Designing a minibinder for a DUF7344 domain-containing protein

Target, a DUF7344 domain-containing protein: MNSDVRDHETTGSVSTDDPLSHASLDTVLNSLANSYRRRLLFALLEHNPQDDDSQIPADIEYENEDLESLKICMTHTHLPKLDDTGFIKWNRETNTVQKGPRFDEIQPLLKLMHNHADELPDKWL

Starting binder: MTEEQAKEILKELIILLELYAQYLPYYYYPEESGVSKEDIEEYKKFIDRRMERFLKLIKEANQ

Folding the sequences together gives this model.
Amino acid sequence: MNSDVRDHETTGSVSTDDPLSHASLDTVLNSLANSYRRRLLFALLEHNPQDDDSQIPADIEYENEDLESLKICMTHTHLPKLDDTGFIKWNRETNTVQKGPRFDEIQPLLKLMHNHADELPDKWL
Amino acid sequence: MTEEQAKEILKELIILLELYAQYLPYYYYPEESGVSKEDIEEYKKFIDRRMERFLKLIKEANQ
């Protein structure tokens, strides 16, 4: 039987900068594995820039953790962590955060959560 | 991406994030955890398998 049909060369345009690899996913998951980091990244999706304390609740008087301890953790752990990844850019002189140079790598997952917020666990965002 | 695919991806994302929050400190600080090295490695293998499943779901949704 004749099999000399010319092959079609398909050059379908598929994005070649898919940033989501196993190593890249590890960095993203590590960044999202804390509620305050999730809330800050989500807030930046909606409005850039943010004050660096914008996601600290003003009225946590009755929790097991006092407000000052939370502010210290934010300043010494969460903000440096997110800044080191490049997902945010933290300006310590103005006490603001803005989308970092690598924010686009985490943005699709943030949009997924935003679009399906009713599917998220209680108090997750 | 279909709505069904999006919900499945979100479900896996939530599971992975809960696993990261619960088990990642043991992986990075095993000496302080009280959990054996063997158990920590099994947790890591479990997480890695779910990460591969998540990546597969993303790849399929983008086709």
């Amino acid at each position: 039987m004749n099999s000399d049909v010319r092959d079609h060369e398909t050059t379908g345009s598929v994005s070649t900068d898919d940033p989501l690899s196993h190593a890249s996913l590890d960095t993203v998951l590590n960044s999202l594995a804390n509620s305050y980091r999730r809330r800050l990244l989500f807030a930046l999706l909606e409005h850039n820039p943010q004050d660096d304390d914008s996601q600290i609740p003003a009225d946590i008087e009755y929790e097991n953790e006092d407000l000052e301890s939370l502010k210290i953790c934010m300043t010494h752990t969460h903000l440096p962590k997110l800044d080191d990844t490049g997902f945010i850019k933290w300006n310590r002189e103005t006490n603001t955060v803005q989308k970092g140079p690598r924010f686009d790598e985490i943005q699709p997952l943030l949009k997924l959560m935003h679009n399906h917020a009713d599917e998220l666990p209680d108090k997750w965002l | 991406m279909t709505e069904e695919q999006a919900k499945e991806i979100l479900k896996e994302l939530i599971i992975l994030l809960e696993l990261y929050a619960q088990y990642l400190p043991y992986y990075y600080y095993p000496e302080e955890s009280g959990v054996s090295k063997e158990d920590i490695e099994e947790y890591k293998k479990f997480i890695d398998r779910r990460m591969e499943r998540f990546l597969k779901l993303i790849k399929e949704a983008n086709q």

Every structure and binding outcome here is a computer prediction, not a measurement.

1. Problem: With K45→R + E52→D in the binder, is binding to the target tightened or loosened? Solution: Seemingly neither, as predicted, so the starting design stays. Binder position 45, on helix 2, has no stable target contact with either side chain. On the same helix, E52 only grazes target H22, while the shorter D52 hydrogen-bonds to it, without a net benefit for this mutant.

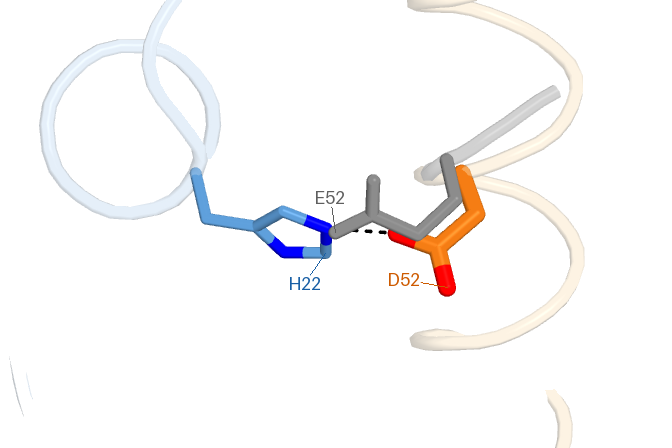
E52→D beside target H22, with the old side chain in gray, the new one in orange and target residues in blue. These views use one predicted model apiece and draw its polar contacts as dashes; the text goes by what most predictions agree on, which may be fewer bonds.

2. Problem: Does A6→I + L13→M tend to improve or spoil binding? Solution: It is predicted to do neither and is not kept. On binder helix 1, the larger I6 rests against target L112 and H116, which A6 hardly reaches. M13 keeps target M113 but trades L109 for W124. Neighboring contacts shift too, including loss of the salt bridge from binder K7 to target E119, so gains and losses may cancel.

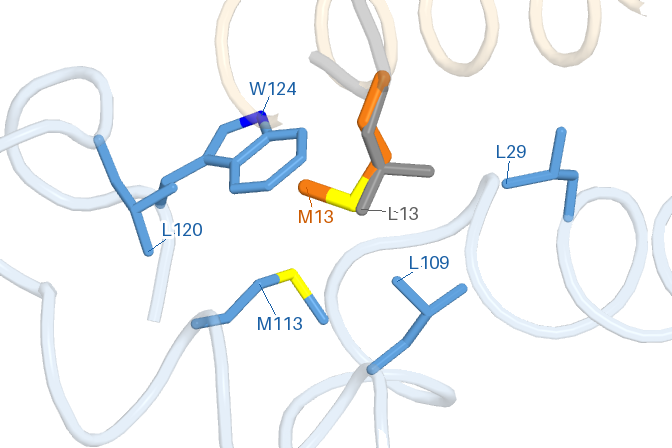
L13→M among target L29, L109, M113, L120 and W124.

3. Problem: Does I14→R + Y20→H damage the interface? Solution: Yes, predicted binding suffers, and the mutant is dropped. On helix 1, binder I14 covers target L120, P121 and W124, whereas the charged R14 loses L120. Binder H20 retains the tyrosine's hydrogen bond to target D26 and its contact with L29, but no longer packs against D26 or N30. Either loss of packing could be responsible.

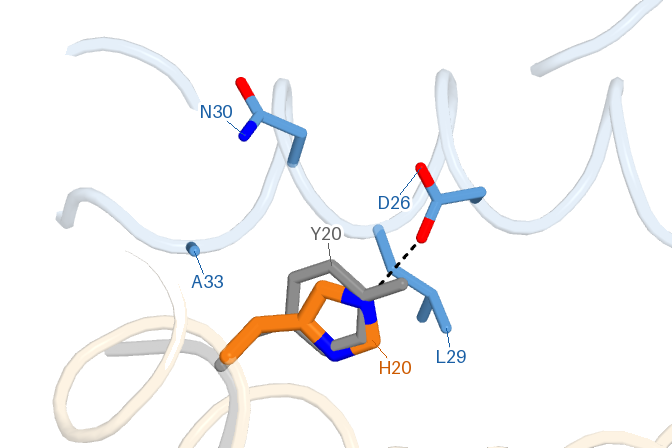
Y20→H near target D26, L29, N30 and A33.

4. Problem: With L16→K + A21→I, is binding tightened or loosened? Solution: Greatly loosened, by the look of the prediction, so neither mutation stays. On helix 1, binder L16 lies against target L29, and A21 just brushes target A33. The mutant cannot be placed reliably, so its contacts are unknown. A charge beside a leucine may be costly, or isoleucine may crowd a space suited to alanine.

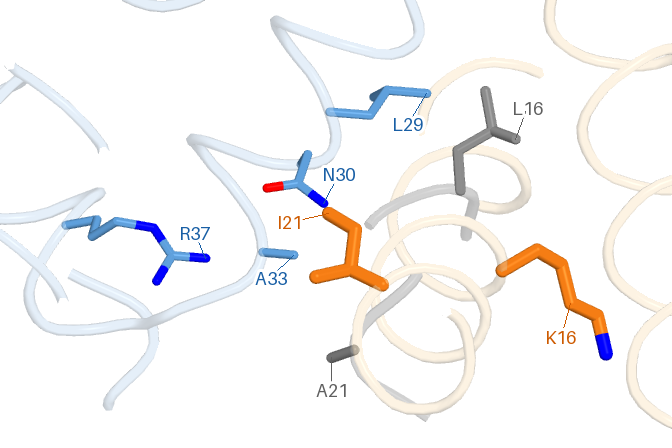
L16→K + A21→I overlaid on the earlier design's pose, near target L29, N30, A33 and R37.

5. Problem: Is E18→H + D48→R likely to improve or spoil binding? Solution: It seems to do neither in the model, and the starting design remains. Binder position 18, on helix 1, gives up a faint contact with target P121. On helix 2, R48 leans on target H22, which D48 only skims. Both positions seem peripheral enough to tolerate these changes of charge.

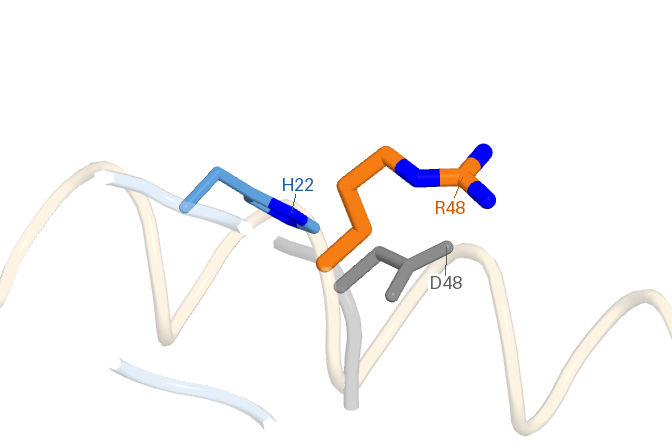
D48→R beside target H22.

6. Problem: Can you tell whether F54→V + L55→E damages the interface? Solution: Yes, binding is expected to suffer badly, and the mutant is discarded. On helix 2, binder F54 meets target L25 and L109, while L55 nestles among target L20, S21, H22 and L25. Each replacement reaches only L25, and binder L10, I14 and M51 also lose contacts. Less bulk and a new charge probably suit this largely nonpolar patch poorly.

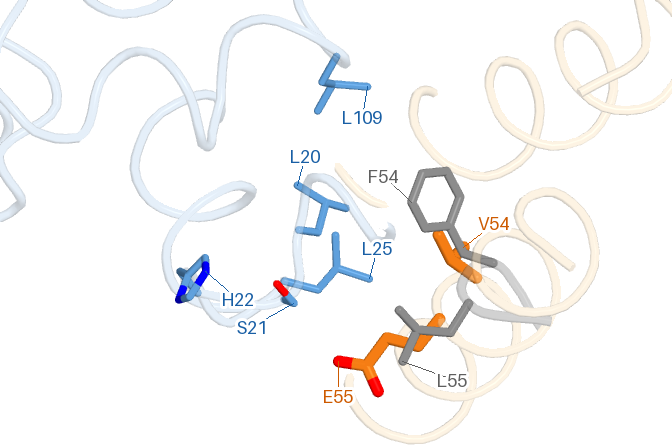
F54→V + L55→E with target L20, S21, H22, L25 and L109.

7. Problem: With E3→A + F54→Y, does binding tighten or loosen? Solution: Apparently neither, as computed, so the mutations are not adopted. Binder position 3, early in helix 1, loses its hydrogen bond to target H116. Y54 keeps an aromatic ring on target L25 but leaves L109. New contacts elsewhere, including a salt bridge from binder K44 to target D26, may compensate.

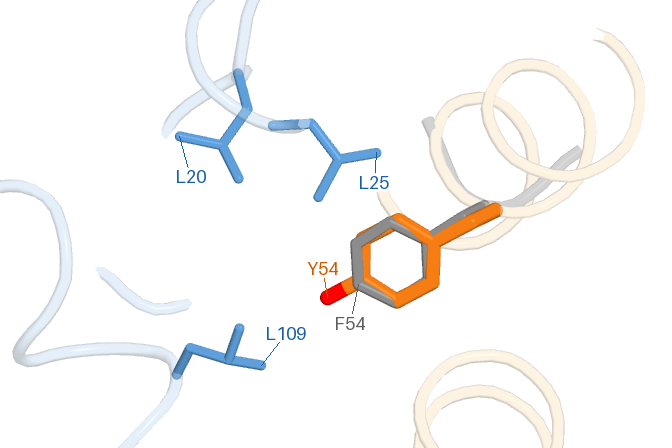
F54→Y near target L20, L25 and L109.

8. Problem: Does Y27→K + D48→N tend to improve or spoil binding? Solution: It tends to improve predicted binding, and this becomes the best design so far. Binder position 27, on helix 1, has no lasting target contact before or after. The neutral N48 touches target H22 only lightly, as the acidic D48 does. The pair makes the binder less negative, but the contacts do not explain the gain.

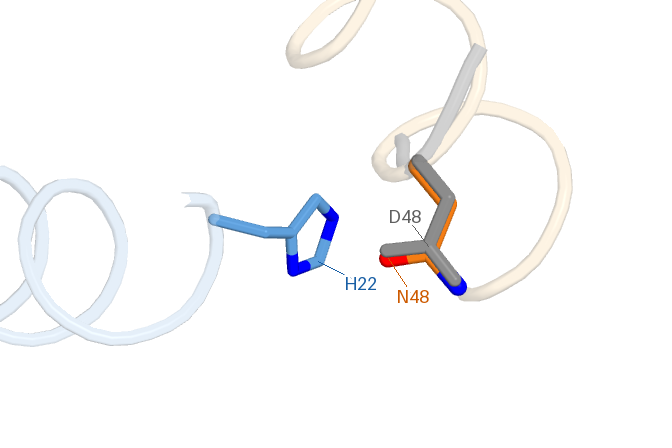
D48→N beside target H22.

9. Problem: Does K7→M + E18→F harm the interface? Solution: Yes, predicted binding suffers severely, and the mutant is set aside. On helix 1, binder K7 packs against target E119 and forms a salt bridge with it, while E18 skims target P121 and W124. No dependable bound structure emerges for the mutant. Methionine cannot form that bridge, which may matter, but the bulky F18 could also interfere.

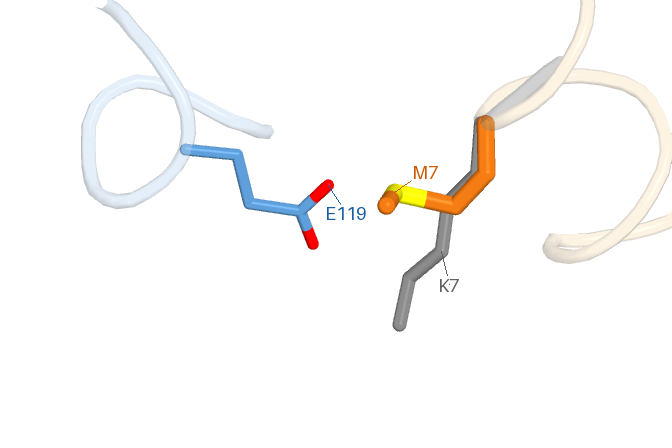
K7→M overlaid on the earlier design's pose, beside target E119.

10. Problem: With L13→M + Y20→E, is binding tightened or loosened? Solution: Much loosened, going by the prediction, so neither is kept. Binder L13 sits against target L109 and M113, and Y20 spans target D26, L29 and N30. The mutant's placement is too uncertain to give contacts. Since mutant 2 tolerates M13, suspicion falls on E20, which replaces a ring hydrogen-bonded to target D26 with a charge likely to repel it.

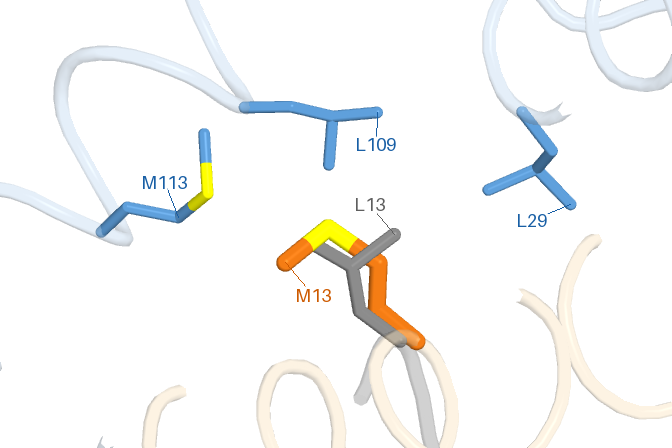
L13→M near target L29, L109 and M113.

11. Problem: Would Y20→F + N62→R tend to improve or spoil binding? Solution: It tends to spoil it in the model and is rejected. Binder F20 preserves the packing against target D26, L29 and N30, but lacks the hydroxyl that bonds to D26. At the end of helix 2, R62 hydrogen-bonds to the backbone of target D17, where N62 has no stable partner. The missing hydroxyl is a plausible cause, though it is not tested alone.

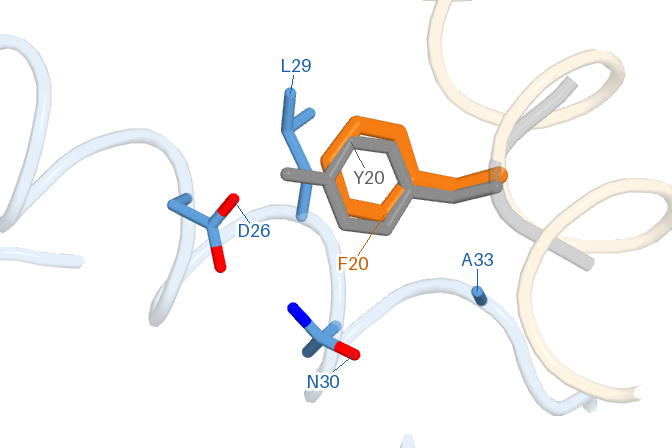
Y20→F with target D26, L29, N30 and A33.

12. Problem: Can you tell whether L17→T + E52→D damages the interface? Solution: No, it is predicted to benefit binding, and both mutations join the best design so far. On helix 1, the smaller, more polar T17 keeps target L32 and W124 but releases L29. Binder D52 hydrogen-bonds to target H22, where E52 has no steady contact. Binder N48 also settles against H22, while L13 leaves target M113. Better engagement of H22 may help, but the same bond brings no net gain in mutant 1, so neither mutation earns sole credit.

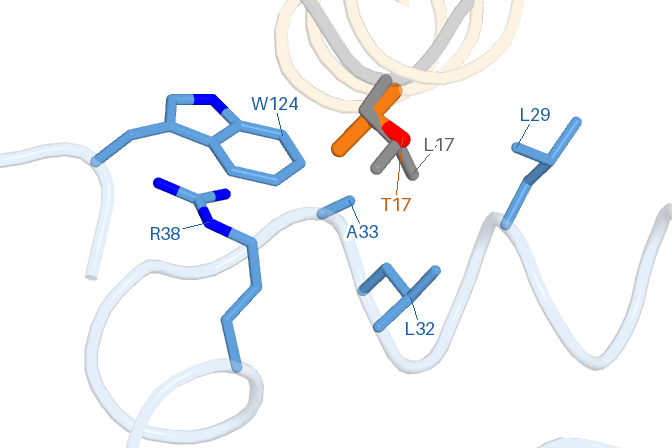
L17→T among target L29, L32, A33, R38 and W124.

13. Problem: With A6→I + I14→S, is binding tightened or loosened? Solution: Loosened, by the look of the model, so the mutant is dropped. Binder I6 adds target L112 to the alanine's contact with H116. The small, polar S14 keeps target P121 but loses L120 and W124, and the binder's K7 salt bridge disappears. Since mutant 2 tolerates I6, lost nonpolar cover at position 14 is the likelier cause, despite contacts gained nearby.

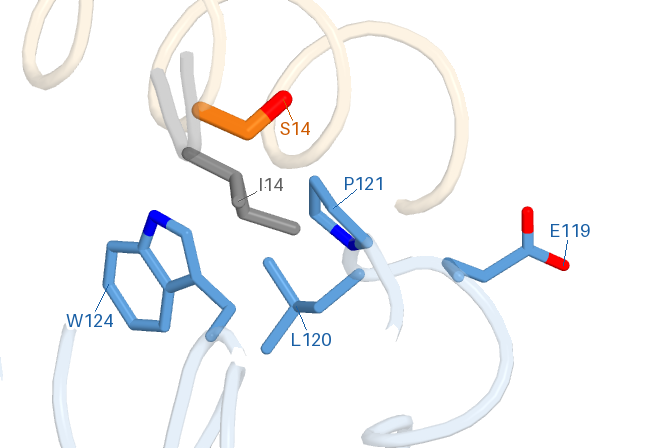
I14→S near target E119, L120, P121 and W124.

14. Problem: Does D52→L + F54→I tend to improve or spoil binding? Solution: It tends to spoil computed binding and is not retained. Binder L52 touches target H22 but cannot keep the aspartate's hydrogen bond. I54 scarcely reaches target L25, on which the phenylalanine rests. The salt bridge from binder K44 to target D26 also goes, as does N48's packing against H22, so both polar and nonpolar losses may contribute.

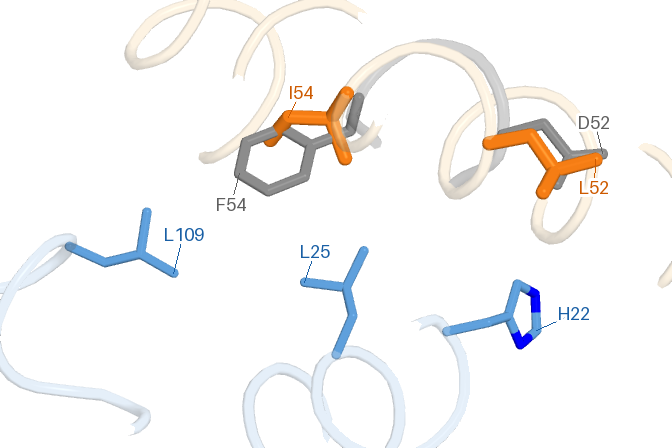
D52→L + F54→I with target H22, L25 and L109.

15. Problem: Does K7→N + L13→M damage the interface? Solution: Yes, binding is expected to suffer, and the best design so far stands. The short, neutral N7 loses the salt bridge to target E119 and only brushes E119 and H116. Binder M13 keeps target L109 and adds M113. Losing the lysine's reach and charge together probably matters, since mutant 2 tolerates both M13 and a broken bridge.

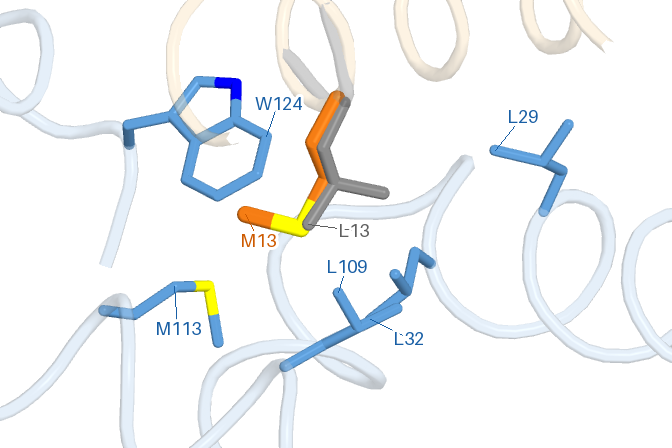
L13→M among target L29, L32, L109, M113 and W124.

16. Problem: With L10→M + E18→V, does binding tighten or loosen? Solution: It loosens, according to the prediction, and neither mutation is kept. On helix 1, binder M10 meets target L112, M113, H116 and L120, just as L10 does. V18 still grazes target W124 but no longer P121. Binder L13 gains target M113, while K7 loses its salt bridge. These shifts leave the cause unclear, though branched leucine may fit better than flexible methionine.

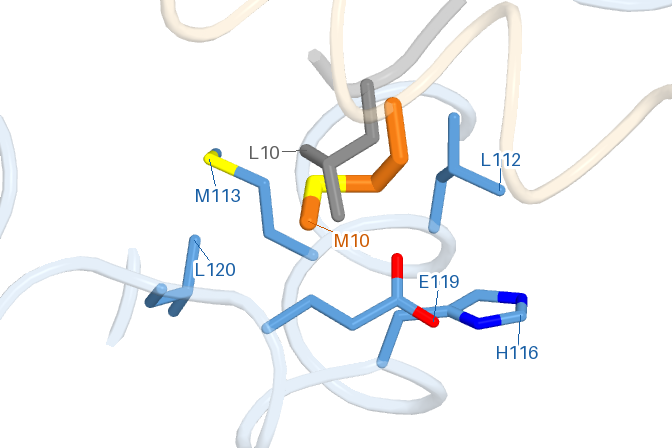
L10→M among target L112, M113, H116, E119 and L120.

The best design overall carries Y27→K + D48→N from mutant 8 and L17→T + E52→D from mutant 12. It is predicted to bind far better than the starting design, and its interface is modelled with confidence.

Final binder: MTEEQAKEILKELIILTELYAQYLPYKYYPEESGVSKEDIEEYKKFINRRMDRFLKLIKEANQ

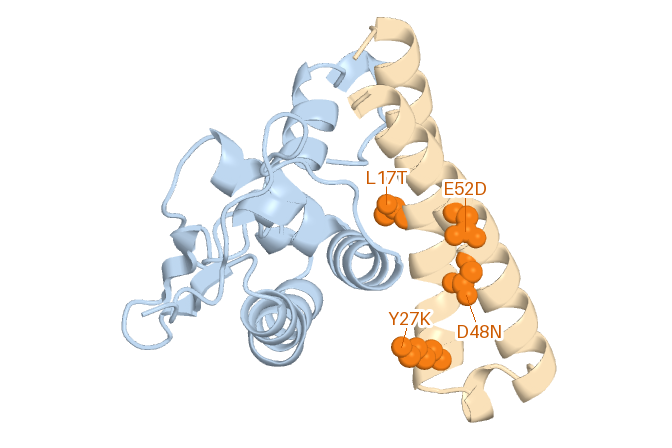
The final complex, with the target in pale blue, the binder in pale orange and the side chains from L17→T + Y27→K + D48→N + E52→D as orange spheres.

What does this target want from a binder? The predictions favor a nonpolar face spread across both helices. On helix 1, binder L10 and I14 cover target L112, M113, H116, L120, P121 and W124, while L16 meets target L29. On helix 2, binder M51, an aromatic residue at 54 and L55 gather around target L25.

Around that face, the predictions favor specific polar partners: tyrosine at binder position 20, offering both ring and hydroxyl to target D26, lysine at 7 for target E119, and aspartate at 52 for target H22. T17, K27 and N48 also belong to the favored binder, although paired mutations leave their individual contributions uncertain.

The same predictions argue against placing charges at binder positions 14, 16, 20 or 55, shrinking the side chains at 14 or 54, or replacing K7 or Y20. An added contact alone is no assurance of tighter predicted binding.